The target is L-2-amino-thiazoline-4-carboxylic acid hydrolase, an enzyme from Bacillota. Its binding site is formed mostly by helices, with a few strand and loop residues alongside. The starting design, a 70-residue minibinder, meets it with two helices and an N-terminal loop.

Target sequence: MAYNELFALAFVAPYLASGKRIPPQTIQEMMRRSLYHIKWYFARTDLNTDRGKAENKKSIMKYVKWYTPEKERQYPTSFKVDLVGQPYEGACYYRITRCPVCAYAEKLGVSELMPLFCELDEVMIALQRGVLHRTQTIAGGGDCCDYFITGGKA

Starting binder sequence: MDFGNMSKKEAIKLIISMFKQMYKDLLDVVDKHFKKDDDPDDDKDKDWEKFIDNYVKEFDKIFKIVIKLL

Modelled complex:
Amino acid sequence: MAYNELFALAFVAPYLASGKRIPPQTIQEMMRRSLYHIKWYFARTDLNTDRGKAENKKSIMKYVKWYTPEKERQYPTSFKVDLVGQPYEGACYYRITRCPVCAYAEKLGVSELMPLFCELDEVMIALQRGVLHRTQTIAGGGDCCDYFITGGKA
Amino acid sequence: MDFGNMSKKEAIKLIISMFKQMYKDLLDVVDKHFKKDDDPDDDKDKDWEKFIDNYVKEFDKIFKIVIKLL
């Protein structure tokens, strides 16, 4: 299911409809408020715990297991996820090597929104009491988005 | 956002909840940037109508893209 794409791309509609008169930062603020509206969902996961880390890994594994050569032909813009260091002690680490949100943002002529959308990953991880240690994004010109996620306790 | 650990019905309810918040914020944002005044000859009235029409079209286009991915 492409619910992650639906959330991200739904905020492109008002931006385009306004002829880009609504500032990108205002679009991001609207997205932040929508995420905080459902903060209870994220709070069900505590990334300081083995259970929380396992639940996060389980969610990522669904993307890895979904991907096959047949799926590549049918869905050439789908997420590609690479798990590095499995099992990964003390942290969750994965890389996104293809992002459909970036691809569709480019097609829609709104790539300037993507860095602001990517910043919201940090918010989502923080709501799960974690810390995102990301050094690059596809939106920023990188080869991947590298998600190194630890618990927020020092 | 990860919906992979919840049922399809629960995921849809969550997304609808987020869209309700988005629509509340959008009304305020549109009012600030395209505020309709009382002058019927003001080009702002045309801007408001154009925005609403464009928004329906853009959202439909994006929704069709996402449905194809579902």
């Amino acid at each position: 299911m492409a619910y992650n794409e639906l959330f991200a791309l739904a905020f492109v509609a008002p931006y385009l409809a306004s002829g880009k008169r609504i500032p990108p930062q205002t679009i991001q603020e609207m997205m932040r408020r929508s995420l905080y509206h459902i903060k209870w969902y994220f709070a069900r996961t505590d990334l300081n715990t083995d259970r929380g880390k396992a639940e996060n890994k389980k969610s990522i594994m669904k993307y890895v297991k979904w991907y096959t050569p047949e799926k590549e032909r049918q869905y050439p813009t789908s997420f590609k996820v690479d798990l590095v260091g499995q099992p990964y002690e003390g942290a969750c680490y994965y890389r996104i090597t293809r992002c459909p949100v970036c691809a569709y943002a480019e097609k829609l002529g709104v790539s300037e929104l993507m860095p602001l959308f990517c910043e919201l990953d940090e918010v989502m991880i923080a709501l799960q009491r974690g810390v995102l240690h990301r050094t690059q994004t596809i939106a920023g010109g990188g080869d991947c988005c590298d998600y190194f996620i630890t618990g927020g306790k020092a | 956002m990860d919906f992979g650990n919840m049922s399809k019905k629960e995921a849809i309810k969550l997304i609808i909840s987020m869209f309700k918040q988005m629509y509340k914020d959008l009304l305020d944002v549109v009012d600030k940037h395209f505020k309709k005044d009382d002058d019927p000859d003001d080009d702002k009235d045309k801007d408001w109508e154009k925005f609403i029409d464009n928004y329906v079209k853009e959202f439909d286009k994006i929704f069709k893209i996402v449905i194809k991915l579902l």

Every structure and every effect on binding described here is computed, not measured. Each variant is built on the best design so far, the incumbent, and judged against it. All replacements are in the binder.

## Variant 1: Met1His + Leu69Val

Met1, at the binder's N-terminus, lies against target Ile38 and Phe42 and hydrogen-bonds through its backbone to target Asn4. Leu69, near the other end, touches target Glu5 and Tyr104.

This pair of replacements is predicted to hurt binding, and neither is kept. The variant finds no reliable pose, so its contacts cannot be read. Losing nonpolar surface at either end could be responsible.

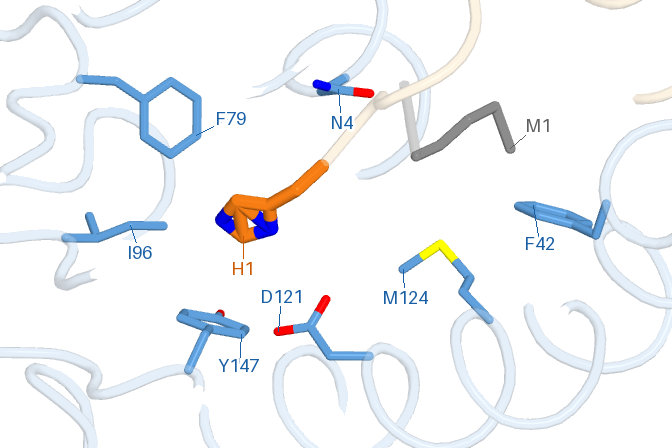
Met1His is overlaid on the earlier pose near target Asn4, Phe42 and Met124, with the old side chain gray, the new one orange and target residues blue. Dashes in these pictures mark polar contacts in a single prediction; some don't hold up in repeat predictions, and the text doesn't count them.

## Variant 2: Asn5Tyr + Leu14Ile + Tyr55Val

In the binder's loop, Asn5 hydrogen-bonds to the backbone of target Glu55. Leu14, in the first helix, rests on target Ile38, Trp40 and Tyr41. Tyr55, in the second, covers target Ala13, Pro14 and Ala17.

The variant seems to bind about as strongly as the incumbent in the prediction, so the incumbent stays. Ile14 keeps leucine's partners, Val55 gives up Ala13, and Tyr5 only grazes target Tyr41. Isoleucine probably serves at position 14 because it matches leucine in size and hydrophobicity.

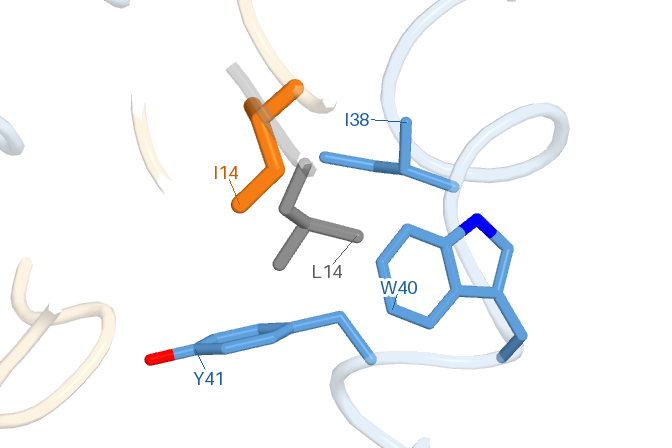
Leu14Ile is shown with target Ile38, Trp40 and Tyr41.

## Variant 3: Leu14Gln

Here Leu14 alone is replaced, in the patch formed by target Ile38, Trp40 and Tyr41.

With glutamine in place, predicted binding falls, and leucine is retained. No dependable pose emerges. A likely explanation is that an amide pressed against these aliphatic and aromatic groups sheds water without finding hydrogen bonds in return.

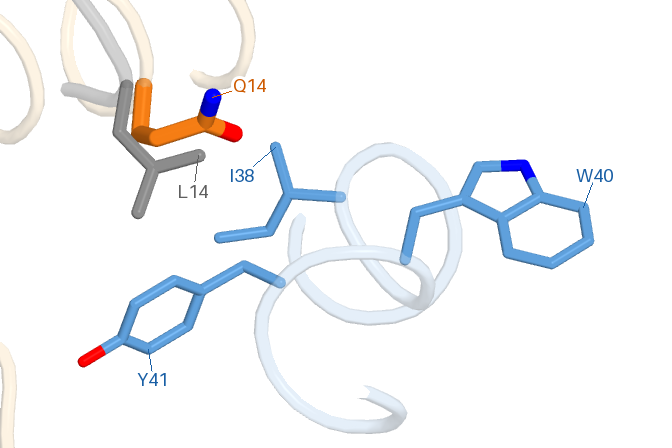
Leu14Gln is shown beside target Ile38, Trp40 and Tyr41.

## Variant 4: Met6Ile + Phe51Val + Ile65Met

Met6, in the binder's loop, touches target Tyr41. In the second helix, Phe51 lies over target Pro14, Ala17 and Ser18, and Ile65 meets target Tyr104.

The computed comparison with the incumbent is positive for binding, and all three replacements are carried forward. Ile6 stays on Tyr41, Val51 lets go of Pro14, and Met65 reaches target Leu108 as well as Tyr104. The loop also shifts, bringing binder Phe3 against target Phe7. Methionine's longer reach and the resettled loop are both plausible causes, but no single replacement can be credited.

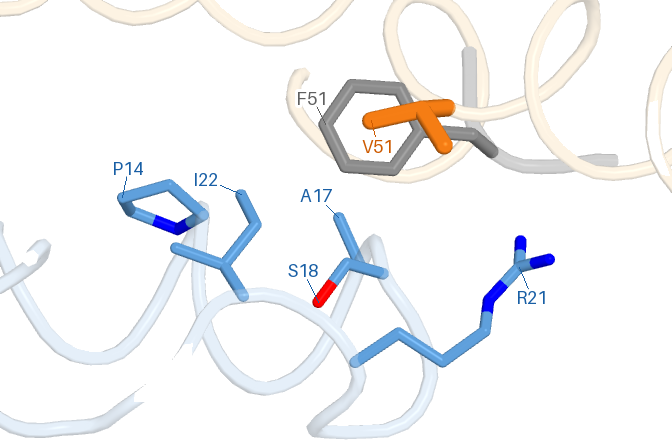
Phe51Val is shown with target Pro14, Ala17, Ser18, Arg21 and Ile22.

## Variant 5: Leu14Asn

Leu14, the binder's contact with target Ile38, Trp40 and Tyr41, becomes asparagine.

The predicted effect on binding is a large reduction, and the replacement is dropped. Again the pose is uncertain. Asparagine resembles leucine in shape but is polar, and it also favors helices less. Together with the isoleucine and glutamine results, this suggests that position 14 needs a hydrophobic side chain.

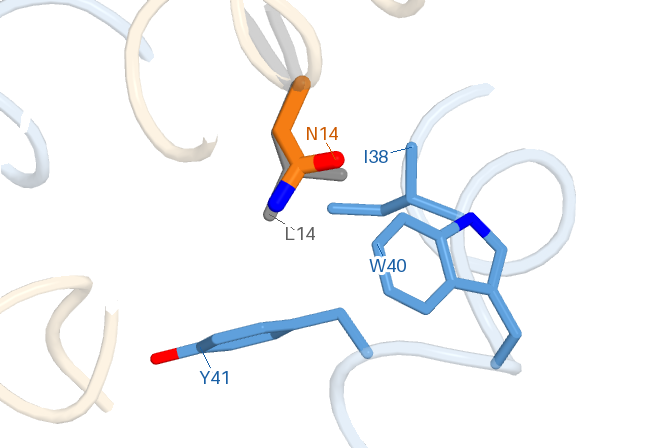
Leu14Asn is shown against target Ile38, Trp40 and Tyr41.

## Variant 6: Ile15Gln + Leu70Asp

Ile15, in the first helix, touches target Tyr3. The C-terminal Leu70 touches target Ala2 and makes a backbone hydrogen bond to target Tyr75.

These replacements are predicted to help binding, and both join the incumbent. Gln15 hydrogen-bonds to the backbone of Tyr3 while lying against that residue and target Phe7. Asp70 keeps Ala2 but loses the bond to Tyr75. Glutamine may fit because its amide has a partner here, and aspartate may suit a chain end open to water. Their contributions cannot be separated.

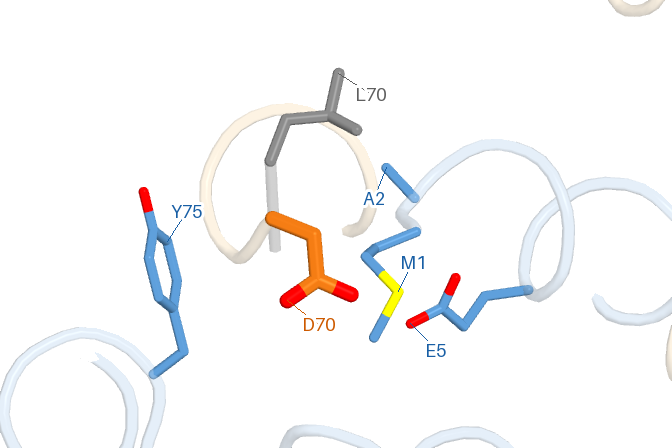
Leu70Asp is shown with target Met1, Ala2, Glu5 and Tyr75.

## Variant 7: Gln15Leu

Leucine replaces Gln15, which bonds to the backbone of target Tyr3 and contacts target Tyr3 and Phe7.

The variant appears about equal to the incumbent in modelled binding, and glutamine stays. Leu15 leaves Tyr3 and settles on target Leu6 and Phe7. The hydrogen bond therefore seems dispensable, perhaps because nonpolar packing makes up for it.

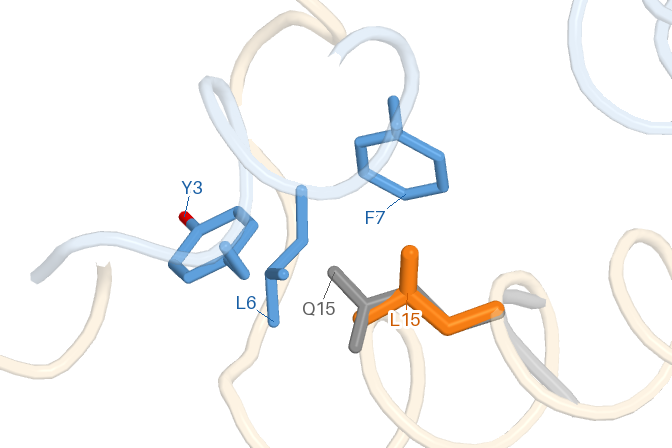
Gln15Leu is shown with target Tyr3, Leu6 and Phe7.

## Variant 8: Met1Tyr + Lys8Ile

In the incumbent, binder Met1 now sits against target Met31 and Met124. Lys8, early in the first helix, leans on target Tyr3.

With both replacements in place, computed binding falls, and they are discarded. Tyr1 makes only a backbone hydrogen bond to target Asn4, and Ile8 has no lasting contact. Binder Phe3 gains target Tyr41 but loses Phe7, Leu35 and Phe42. A rigid ring may not fit where flexible methionine does, although the loss at position 8 could also matter.

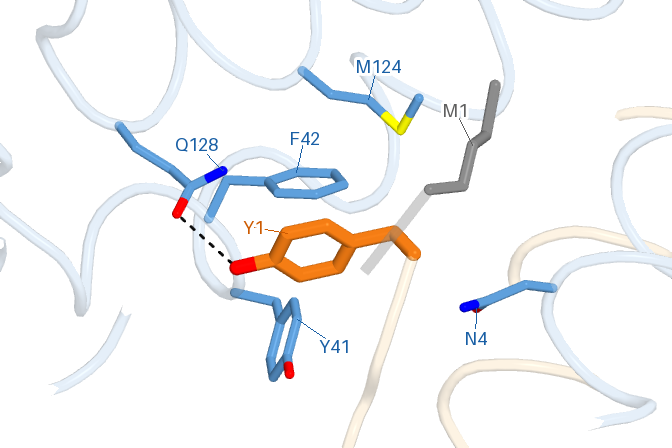
Met1Tyr is shown near target Asn4, Phe42 and Met124, with the old binder overlaid on the new pose.

## Variant 9: Met1His + Phe59Ala

Met1 contacts target Met31 and Met124, while Phe59, in the second helix, covers target Ala10 and Ala13.

Against the incumbent, the computed result is strongly negative for binding, and neither replacement survives. His1 only skims target Asn4, Ile96, Asp121 and Tyr147, and Ala59 scarcely reaches Ala13. Binder Phe3 again leaves target Phe7 and Leu35. Small target alanines probably need a large side chain opposite them to close the gap. Every variant lacking Met1 has also fared worse, though each carries a second replacement.

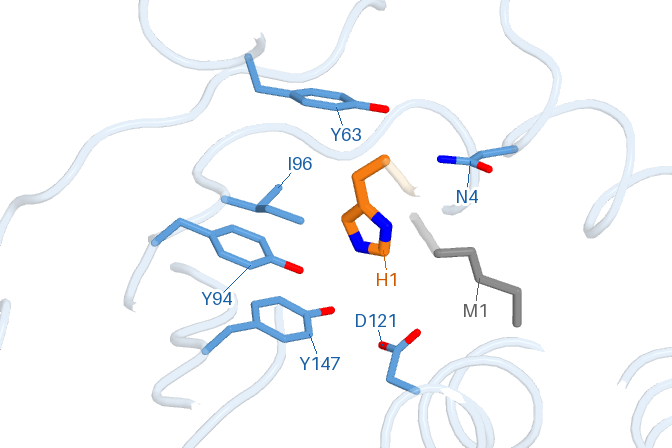
Met1His is shown near target Asn4, Ile96, Asp121 and Tyr147, with the old binder overlaid on the new pose.

## Variant 10: Asp2Phe

Asp2, in the binder's N-terminal loop, hydrogen-bonds to target Ser59.

The predicted effect on binding is an improvement, and this variant becomes the incumbent. Phe2 nestles among target Asn4, Ile60, Tyr63, Phe79, Val81, Tyr94 and Ile96. Nearby, binder Met1 gains target Leu35 and binder Gly4 forms a backbone bond to Asn4. Because the replacement stands alone, the gain belongs to it. Burying a ring in this largely aromatic and aliphatic pocket is probably worth more than aspartate's hydrogen bond.

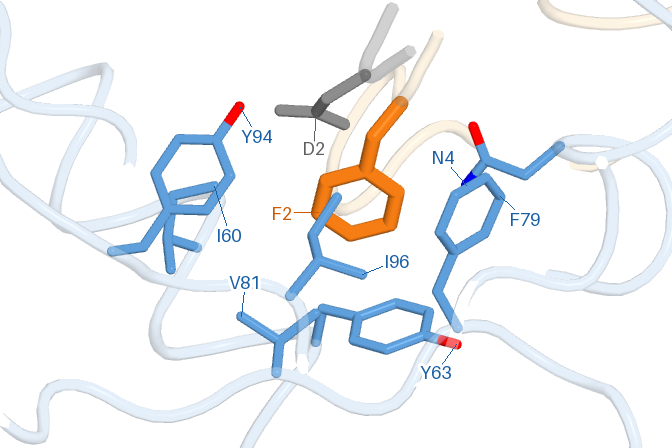
Asp2Phe is shown among target Ile60, Tyr63, Phe79, Val81, Tyr94 and Ile96.

## Variant 11: Met22Leu + Asp47Ser

Met22, in the first helix, rests on target Ala10, Phe11 and Pro14. Asp47, in the second, forms a salt bridge with target Arg21.

Together these make no appreciable difference to predicted binding, and they are not adopted. Leu22 keeps methionine's partners and adds target Met30, while Ser47 hydrogen-bonds to Arg21. The charge pair may be worth little more than a neutral hydrogen bond, as is common near solvent.

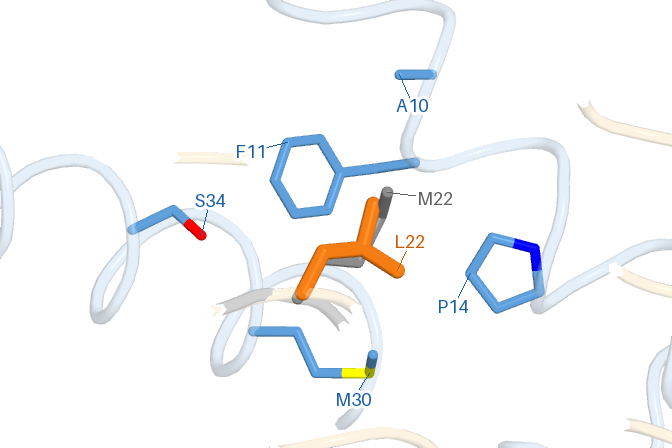
Met22Leu is shown with target Ala10, Phe11, Pro14, Met30 and Ser34.

## Variant 12: Val66Ala

Val66, at the end of the second helix, touches target Glu5, Leu6 and Tyr104.

The variant is expected to bind about as well as the incumbent, which keeps its valine. Ala66 retains only Leu6. The lost contacts may be peripheral, or alanine's preference for helices may offset them.

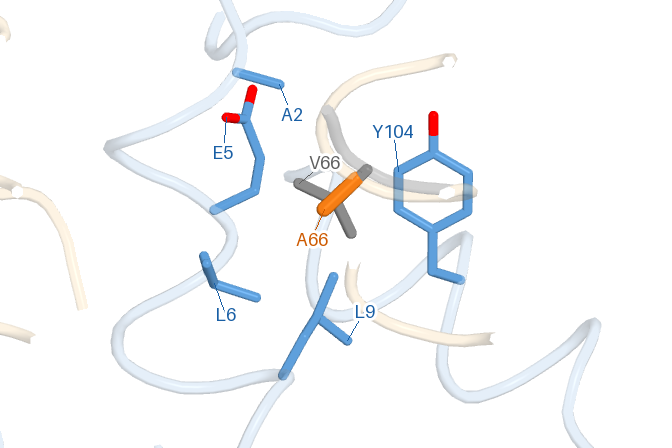
Val66Ala is shown with target Glu5, Leu6, Leu9 and Tyr104.

## Variant 13: Lys61Trp + Ile62Met + Met65Trp

All three positions lie in the second helix. Lys61 brushes target Leu108, Ile62 fits against target Leu9, Val12 and Ala13, and Met65 spans target Tyr104 and Leu108.

With these in place, predicted binding falls sharply, and the set is rejected. Trp61 finds no stable partner, while Met62 and Trp65 touch only Leu9. Far away, binder Met1 loses target Met31, Leu35 and Met124. The added bulk may disturb how the whole binder sits, but the fault cannot be assigned to one replacement.

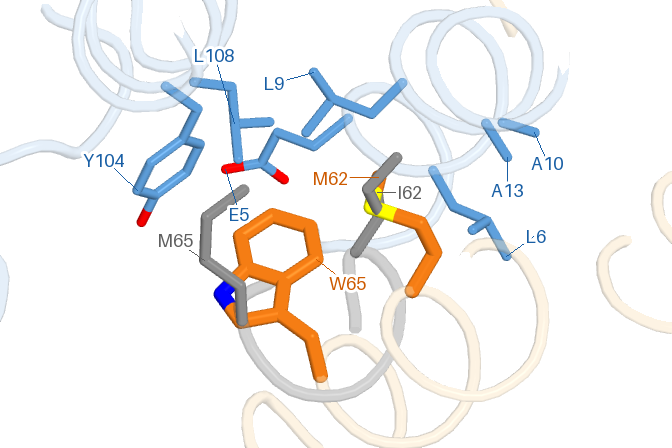
Ile62Met and Met65Trp are shown near target Leu9, Ala13, Tyr104 and Leu108.

## Variant 14: Met22Leu

Met22, which lies on target Ala10, Phe11 and Pro14, is now replaced on its own.

The computed comparison with the incumbent is flat for binding, so methionine remains. Leu22 again adds target Met30, while binder Phe19 loses Phe11. The patch seems to accept either nonpolar residue. This result also suggests that Asp47Ser was close to neutral in the earlier pairing.

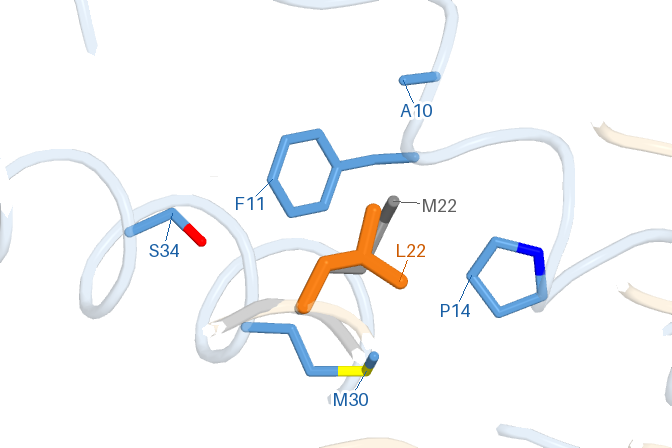
Met22Leu is shown among target Ala10, Phe11, Pro14 and Met30.

## Variant 15: Met18Ile + Tyr55Phe

Met18, midway along the first helix, contacts target Phe7, Phe11, Ser34 and Ile38, and its backbone hydrogen-bonds to Ser34. Tyr55 lies on target Ala13 and Pro14.

The modelled effect on binding is a reduction, and both replacements are set aside. Each new side chain keeps its predecessor's neighbors, so packing explains little. The bond to Ser34 disappears, however, as do some contacts of the N-terminal loop. Isoleucine's branching near the backbone may be responsible, particularly since an earlier variant tolerated valine at position 55, but this is not isolated.

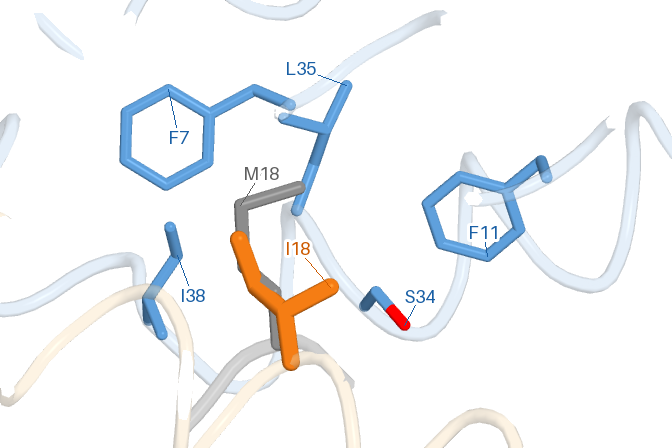
Met18Ile is shown with target Phe7, Phe11, Ser34, Leu35 and Ile38.

## Variant 16: Phe19Leu + Met22Leu

In the first helix, Phe19 touches target Leu6, Ala10 and Phe11, and Met22 touches target Ala10, Phe11 and Pro14.

This pair leaves predicted binding about the same, and the incumbent stands. Leu19 has only a glancing contact with Ala10, while Leu22 once more reaches target Met30. Since Met22Leu alone is neutral, the ring at position 19 appears to contribute less than its contacts imply.

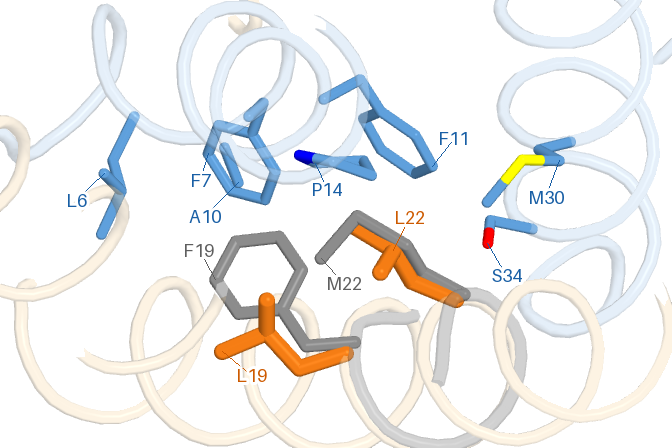
Phe19Leu and Met22Leu are shown with target Leu6, Ala10, Phe11, Pro14 and Met30.

## The final design and what the target favors

The best design overall is variant 10, which carries Asp2Phe + Met6Ile + Ile15Gln + Phe51Val + Ile65Met + Leu70Asp. It is predicted to bind far better than the starting design, with a confidently modelled interface.

Final binder sequence: MFFGNISKKEAIKLQISMFKQMYKDLLDVVDKHFKKDDDPDDDKDKDWEKVIDNYVKEFDKIFKMVIKLD

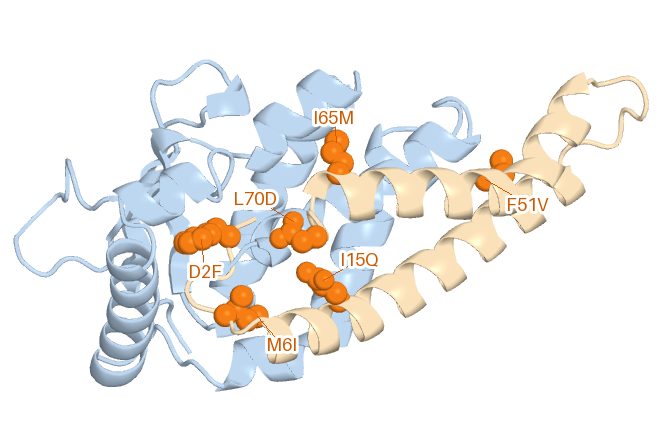
The whole final complex is shown with the target pale blue, the binder pale orange and side chains that differ from the start as orange spheres.

The predictions favor a binder anchored by hydrophobic side chains. The clearest preferences are phenylalanine at position 2, in the pocket around target Tyr63, Phe79 and Tyr94, and leucine or probably isoleucine at position 14, against target Ile38, Trp40 and Tyr41. Binder Phe3, never replaced, adds an aromatic contact with target Phe7, Tyr41 and Phe42.

Evidence from combined replacements also favors flexible methionines at positions 1 and 18, a large nonpolar residue at 59 over the target's alanines, and medium-sized nonpolar residues at 62 and 65. There is more freedom elsewhere: position 15 accepts glutamine or leucine, 19 phenylalanine or leucine, 22 methionine or leucine, 47 aspartate or serine, and 66 valine or alanine.

The predictions argue against polar amides at position 14 and against leaving aspartate at position 2. Less certainly, they disfavor rings at position 1, isoleucine at 18, alanine at 59 and tryptophans crowded into the end of the second helix.